# Nanobody design against a DUF721 domain-containing protein

Target, from Elusimicrobiota: MKFGQNPKKQWRSSQELDSRFNPLHSRLNQLMILNHVWNRLVGNKSQFWVLKAVKEDTLYVKVKQAVARNELVGYRNQLIAELNKHFETPWIHKIEIQ

Starting nanobody (both chains numbered sequentially): QVQLQESGGGLVQPGGSLRLSCAASGSIDSVKIMGWYRQDPGKGRELVALIFRNGAEFYAGSVKGRFTISRDNAKNTVYLEMSSLKPEDTAVYYCNAISLRSPSDFDLFWGQGTQVTVSS

In silico complex, binder last:
């Protein structure tokens, strides 16, 4: 499955957010981009894969159903790779499922 | 431990207006960003508007000029004033809060959502 392969401006949302942030809040800016990109990247699966927390380099995702959990496990590496494309340096190295 | 309660959704005609409210309670001192996302059936959650603790505001391009986000610090409540509503604005609207507990740790909190329907 390929995430983020849409011909229109789906991935430009993170760029729309960053021009107004105070530089002193760079970590908050990163989280806002991450939250935005996550929801657009996973599309309708955001109803099953809910972003709950980020601690250091680990993304915590709540999953409500066993089938949806197994699906997320299979795509973790792809999602990590796609998320990191939106940051100057790779930031997220793990996805933990809650 | 932040609880978010949305209200104010409903059915309106195109061109109409609504005001959404999101009351935050619990451990709110560390909340730095609040805002609104919306989700159509079968689609992902889309950013609508954000407000930072320092008062900065951000809007998705599709709602800029029509929607206004604001905050009442005394009530710990964030508002979304929606005007010139279009059928495309139909969605479940979710309140979101982002808490910064340390330089590297963030928590995200979501409300249960309030339905907005724009239909003739």
């Amino acid at each position: 499955m390929k995430f983020g392969q849409n011909p229109k401006k789906q991935w430009r949302s993170s760029q729309e957010l960053d021009s107004r942030f105070n530089p002193l809040h760079s970590r908050l800016n990163q989280l806002m981009i991450l939250n935005h990109v996550w929801n657009r990247l996973v599309g309708n699966k955001s109803q099953f894969w809910v972003l709950k927390a980020v601690k250091e380099d680990t993304l915590y995702v709540k999953v409500k159903q066993a089938v949806a959990r197994n699906e997320l496990v299979g795509y973790r590496n792809q999602l990590i790779a796609e998320l990191n494309k939106h940051f100057e340096t790779p930031w997220i190295h793990k996805i933990e499922i809650q | 431990q932040v609880q978010l309660q949305e209200s104010g959704g409903g059915l309106v005609q195109p061109g109409g207006s609504l005001r959404l409210s999101c009351a935050a309670s619990g451990s709110i001192d560390s909340v730095k960003i609040m805002g609104w996302y919306r989700q159509d059936p079968g689609k992902g959650r889309e950013l609508v508007a954000l407000i930072f603790r320092n008062g900065a505001e951000f809007y998705a391009g599709s709602v800029k000029g029509r929607f206004t986000i604001s905050r009442d610090n005394a009530k710990n409540t964030v508002y979304l004033e929606m005007s010139s509503l279009k059928p495309e604005d139909t969605a479940v609207y979710y309140c979101n809060a982002i808490s910064l507990r340390s330089p590297s740790d963030f928590d995200l909190f979501w409300g249960q959502g309030t339905q907005v329907t724009v239909s003739s």

All structures and binding effects described here were computed, not measured.

## Arginine 53 to asparagine, serine 104 to asparagine

Predicted affinity after these mutations stood above that of the starting design, and the pair became the current lead. In CDR3, Asn104 kept serine's packing and backbone hydrogen bond with target Glu56 and added a hydrogen bond to target Arg27. That bond may have helped, though CDR2 position 53, without steady contacts, changed too.

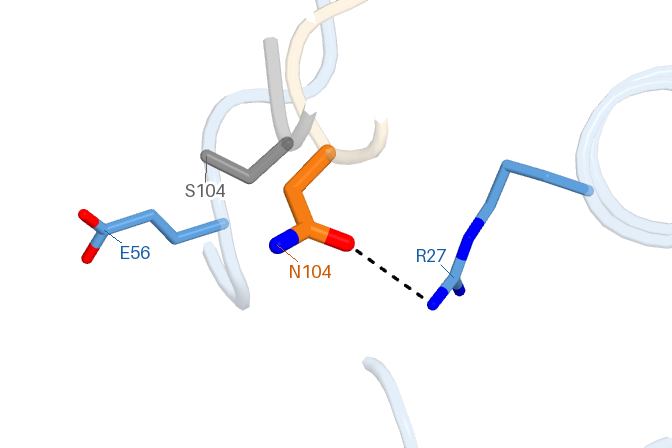
Serine 104 (gray) to asparagine (orange), with target Arg27 and Glu56 (blue). Only one of the repeated predictions is pictured each time, with dashes for its possible hydrogen bonds; the text counts only contacts that most of the models share.

## Phenylalanine 58 to glutamate, proline 103 to threonine

These mutations had little effect on predicted binding and were not kept. In CDR2, Glu58 replaced a glancing contact with target Phe21 by packing against Leu17 and Arg20, forming a salt bridge with the latter. Thr103 lost proline's backbone hydrogen bond to target Arg27, so gains and losses may have cancelled.

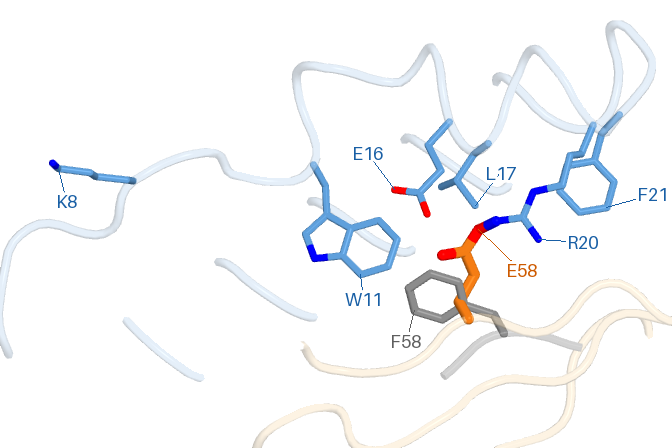
Phenylalanine 58 to glutamate, with target Leu17, Arg20 and Phe21.

## Asparagine 104 to glycine, aspartate 105 to isoleucine

With Gly104 and Ile105 installed, the design was a predicted inferior binder to the current lead. Ile105 lay against target Lys55 as aspartate had. Glycine kept the backbone bond to target Glu56 but lost the packing there and the Arg27 hydrogen bond, and may have loosened the loop.

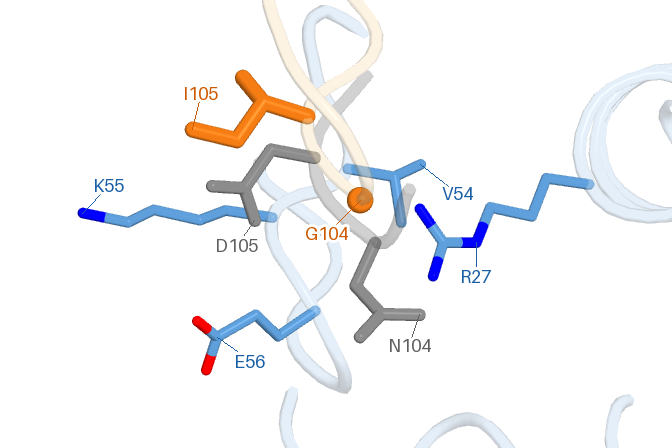
Asparagine 104 to glycine and aspartate 105 to isoleucine, with target Arg27, Lys55 and Glu56.

## Leucine 108 to tyrosine

Computed affinity after this CDR3 mutation fell far below the current lead's. Tyrosine retained leucine's contacts with target Asn35, Leu51 and Lys52 and added a hydrogen bond to the Leu31 backbone. However, binder Ile33, Arg45 and Leu100 lost contacts, suggesting that the ring fitted poorly between the target's helix and strand.

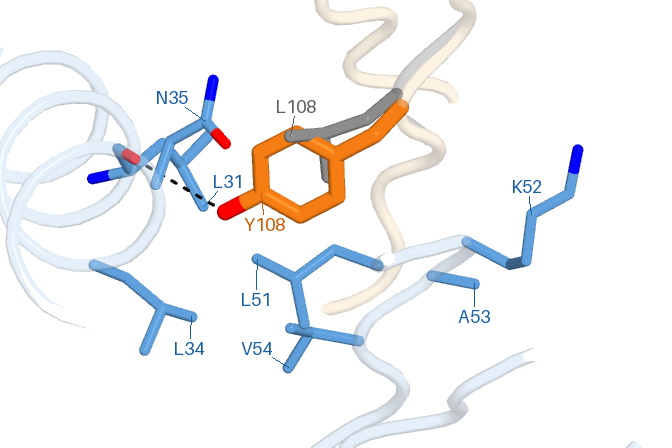
Leucine 108 to tyrosine, with target Leu31, Asn35, Leu51 and Lys52.

## Tyrosine 59 to lysine

Lys59 left predicted binding about the same and was not adopted. This CDR2 tyrosine had only grazed target Pro7, and lysine found no steady partner, as expected of a peripheral position.

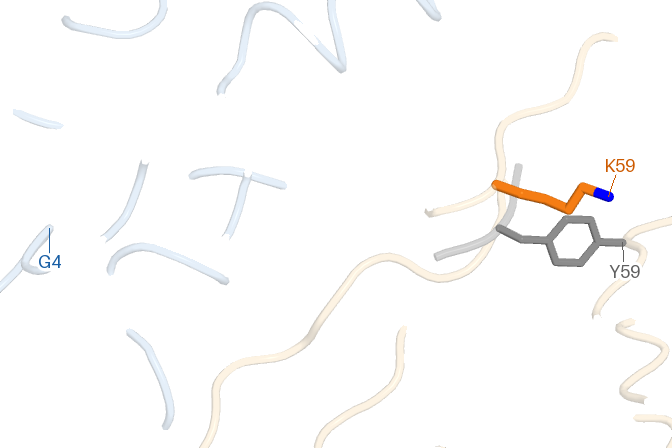
Tyrosine 59 to lysine, with target Gly4.

## Alanine 56 to leucine, phenylalanine 106 to tyrosine, leucine 108 to phenylalanine

With all three installed, the design was modelled as a weaker binder than the current lead. CDR2 position 56 made no steady contact either way. In CDR3, Tyr106 lost phenylalanine's packing against target Leu28 and Trp91, while Phe108 additionally reached Ala53 and Val54. The binder shifted, perhaps to accommodate the two larger side chains.

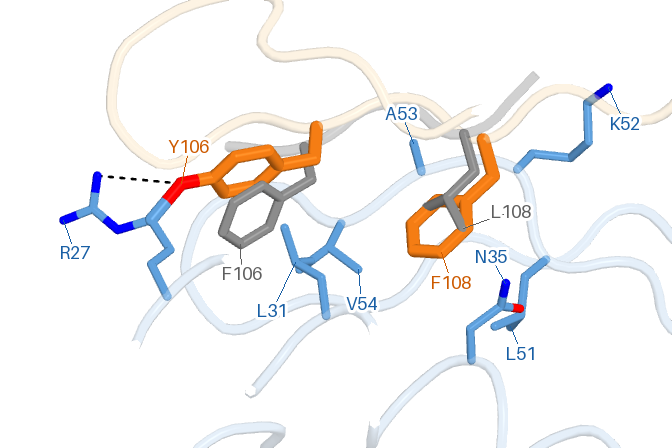
Phenylalanine 106 to tyrosine and leucine 108 to phenylalanine, with target Arg27, Leu31, Ala53 and Val54.

## Leucine 100 to valine

Predicted affinity with Val100 rose above the current lead's, and this design replaced it. The shorter CDR3 side chain only brushed target Leu28, where leucine had packed, and binder Ile33 took up that contact. Valine may have made room for it, although binder Pro103 lost its bond to target Arg27.

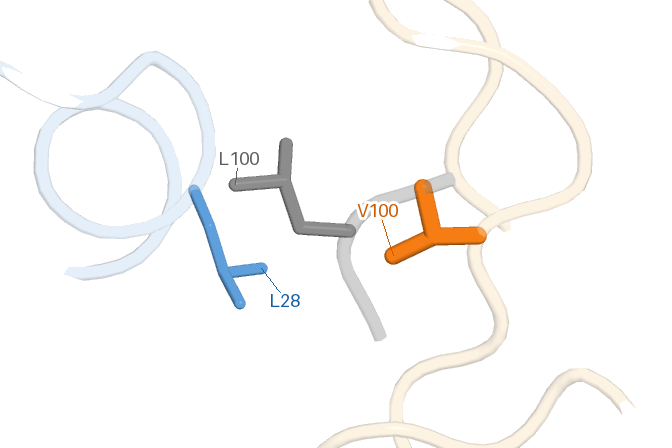
Leucine 100 to valine, with target Leu28.

## Phenylalanine 52 to isoleucine, isoleucine 98 to leucine

These mutations greatly weakened predicted binding. CDR2 position 52 touched the target only lightly with either residue. In CDR3, Ile98 had packed against target Leu31 and Met32, whereas leucine reached only Leu31. The binder moved, and its framework Trp110 lost a hydrogen bond to the target's Leu51 backbone.

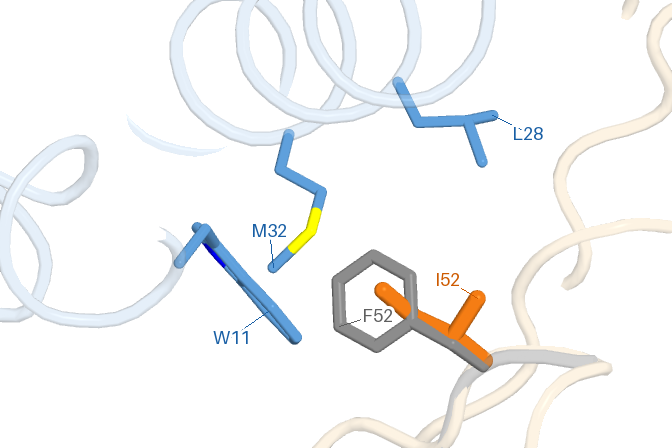
Phenylalanine 52 to isoleucine, with target Leu28 and Met32 and the old binder overlaid on the new pose.

## Phenylalanine 52 to proline, isoleucine 98 to leucine, leucine 108 to glutamate

With these installed, the design was a far poorer predicted binder than the current lead. No reliable pose emerged, so its contacts were unknown. Proline could have distorted CDR2, and glutamate put a charge where leucine had packed against target Asn35 and Lys52, but no single cause could be separated.

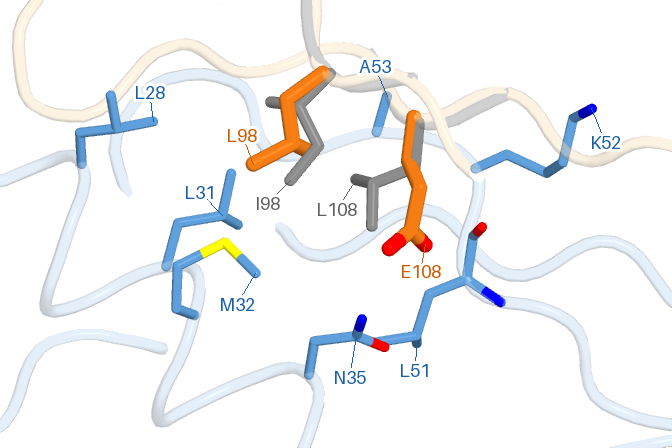
Leucine 108 to glutamate and isoleucine 98 to leucine, overlaid on the earlier pose, with target Leu31, Met32, Asn35 and Lys52.

## Lysine 32 to proline, leucine 108 to isoleucine

Modelled affinity after these mutations stood far below the current lead's. In CDR1, Pro32 packed against target Leu28, which lysine had hardly touched, while Ile108 exchanged target Asn35 for Leu51. The pose shifted, and binder Ile33 and Ile98 both lost target Met32, possibly uncovering part of the hydrophobic patch.

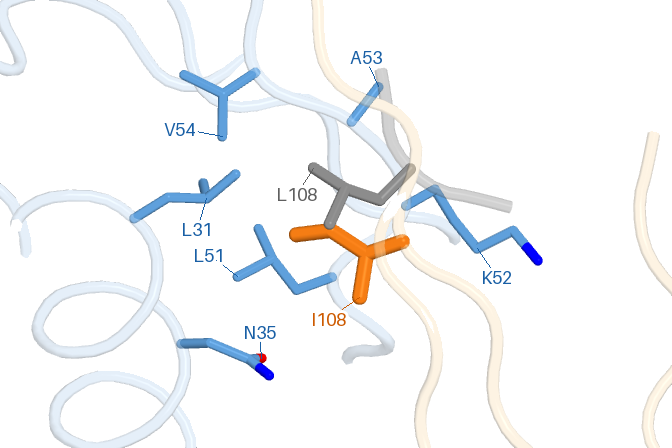
Leucine 108 to isoleucine, with target Asn35, Leu51 and Lys52.

## Phenylalanine 58 to leucine, proline 103 to glutamate, aspartate 105 to tyrosine

This combination made little difference to predicted binding and was set aside. Leu58 packed against target Leu17 instead of Phe21, and position 103 still only skimmed Arg27. Tyr105 replaced aspartate's salt bridge to target Lys55 with packing. Binder Arg101 no longer sat near that lysine, so reduced repulsion may have compensated.

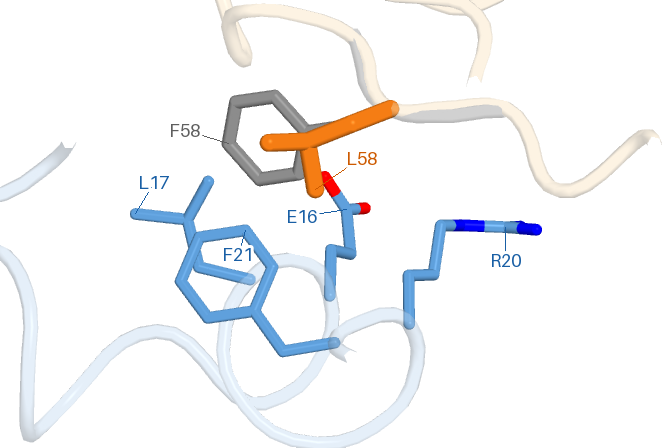
Phenylalanine 58 to leucine, with target Leu17 and Phe21 and the old binder overlaid on the new pose.

## Phenylalanine 106 to tyrosine

With Tyr106 alone installed, the design was a predicted inferior binder to the current lead. The ring kept target Arg27 and Leu31, lost Leu28, and gained packing against Val54 and Trp91. The added hydroxyl probably suited this largely nonpolar site poorly.

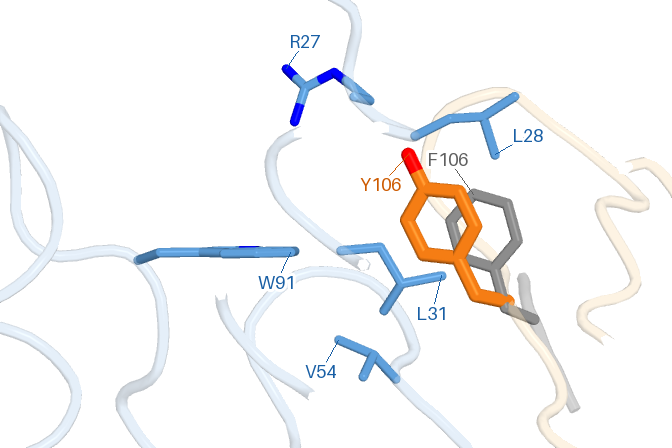
Phenylalanine 106 to tyrosine, with target Arg27, Leu28, Leu31, Val54 and Trp91.

## Aspartate 107 to asparagine, leucine 108 to isoleucine

Computed affinity after these CDR3 mutations lay far below the current lead's. Neutral Asn107 gave up aspartate's salt bridge with target Lys55, and Ile108 again traded Asn35 for Leu51. Either could have been responsible, though both designs containing Ile108 fared badly.

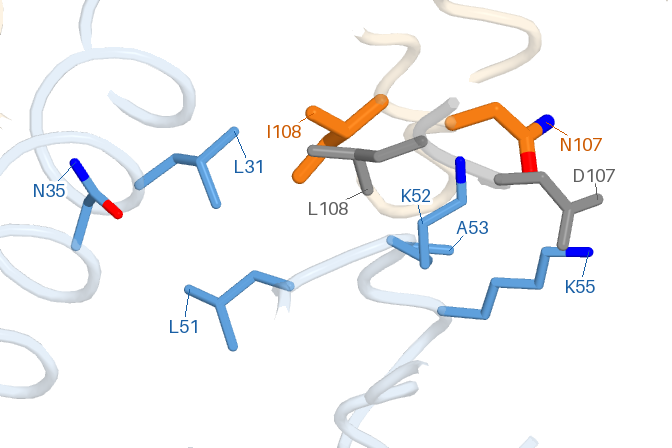
Aspartate 107 to asparagine and leucine 108 to isoleucine, with target Asn35, Leu51 and Lys55.

## Aspartate 105 to isoleucine

Ile105 alone had little effect on predicted binding and was not kept. Packing against target Lys55 replaced the salt bridge, so charge here seemed dispensable. In hindsight, glycine was the likelier cause of the earlier loss with Gly104 and Ile105.

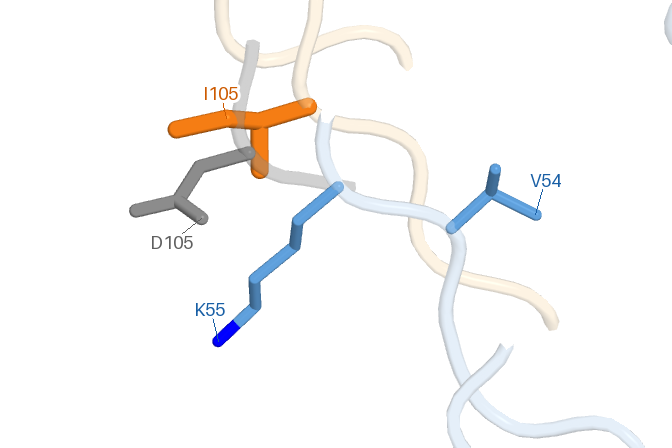
Aspartate 105 to isoleucine, with target Val54 and Lys55.

## Phenylalanine 106 to tryptophan

With Trp106 installed, the design was modelled as a much weaker binder than the current lead. It kept target Arg27, Leu31 and the backbone bond to Val54, but lost Leu28, and binder Phe58 left target Phe21. The indole was probably too bulky for the site.

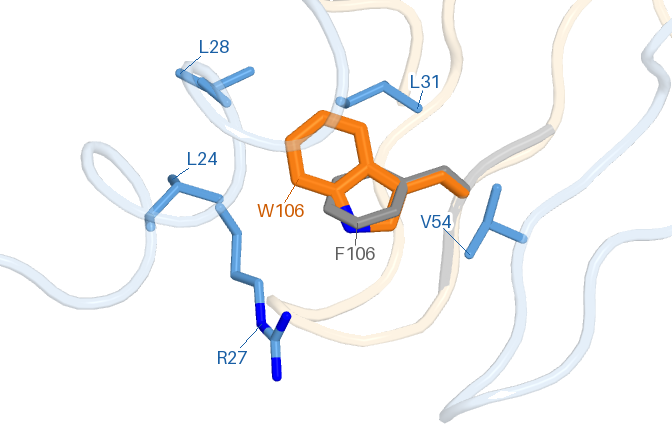
Phenylalanine 106 to tryptophan, with target Arg27, Leu28, Leu31 and Val54 and the old binder overlaid on the new pose.

## Isoleucine 98 to leucine

Predicted affinity with Leu98 alone dropped far below the current lead's. Leucine again held target Leu31 but lost Met32, and binder Phe106 came off target Leu28. As the residues are isomers, branching presumably mattered. This mutation could account for much of the loss in both earlier designs carrying it.

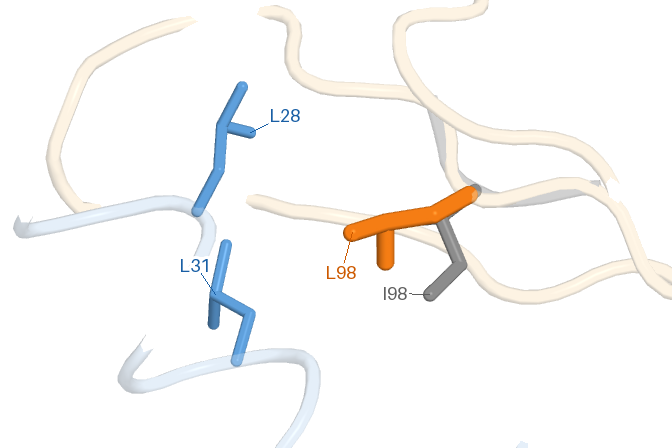
Isoleucine 98 to leucine, with target Leu28 and Leu31 and the old binder overlaid on the new pose.

## Lysine 32 to valine, methionine 34 to leucine, phenylalanine 106 to isoleucine

These mutations improved predicted binding and were carried forward. Val32 packed against target Leu28, which lysine had grazed, while CDR1 position 34 still made no steady contact. Ile106 kept target Arg27, Leu31 and the Val54 backbone bond. In a shifted pose, binder Val100 reached target Leu24 and binder Pro103 regained its bond to Arg27.

No mutation could be credited individually. Ile106 lost target Leu28 and Ile98 lost Met32, so those losses alone did not explain the earlier declines.

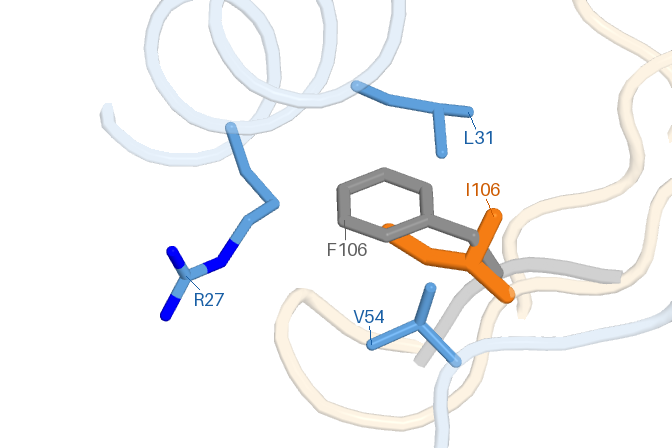
Phenylalanine 106 to isoleucine, with target Arg27, Leu31 and Val54 and the old binder overlaid on the new pose.

## The final design and what the target wants

That design was the best overall, with a confidently modelled interface and far stronger predicted binding than the start. It carried Val32, Leu34, Asn53, Val100, Asn104 and Ile106.

Final sequence: QVQLQESGGGLVQPGGSLRLSCAASGSIDSVVILGWYRQDPGKGRELVALIFNNGAEFYAGSVKGRFTISRDNAKNTVYLEMSSLKPEDTAVYYCNAISVRSPNDIDLFWGQGTQVTVSS

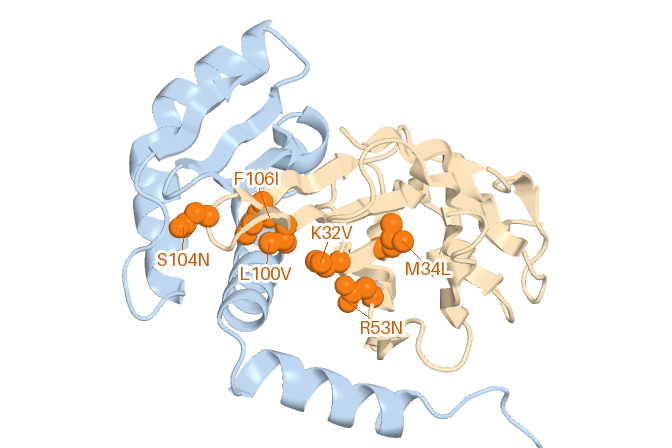
The final complex, with the target pale blue, the binder pale orange and mutated side chains as orange spheres.

The predictions favored a CDR3 running along the target's strand, with binder positions 104, 106 and 108 making backbone hydrogen bonds to Glu56, Val54 and Lys52. Framework Trp110 extended this grip to target Leu51, while binder Tyr37, Gln39 and Arg45 bonded to target Asn35, Ser46 and Asn39.

Against the target's helical patch of Leu24, Leu28, Leu31 and Met32, they favored compact hydrophobic side chains at binder positions 32, 33, 50, 98, 100 and 106. Ile98 and Leu108 appeared especially worth preserving, and Asn104 and Asp107 were sensible to retain, though neither was tested alone. Binder positions 59 and 105 tolerated change, as 58 and 103 did in combinations.

The predictions disfavored leucine at 98, tyrosine or tryptophan at 106, and tyrosine at 108, and every combination that replaced Leu108 also fared worse.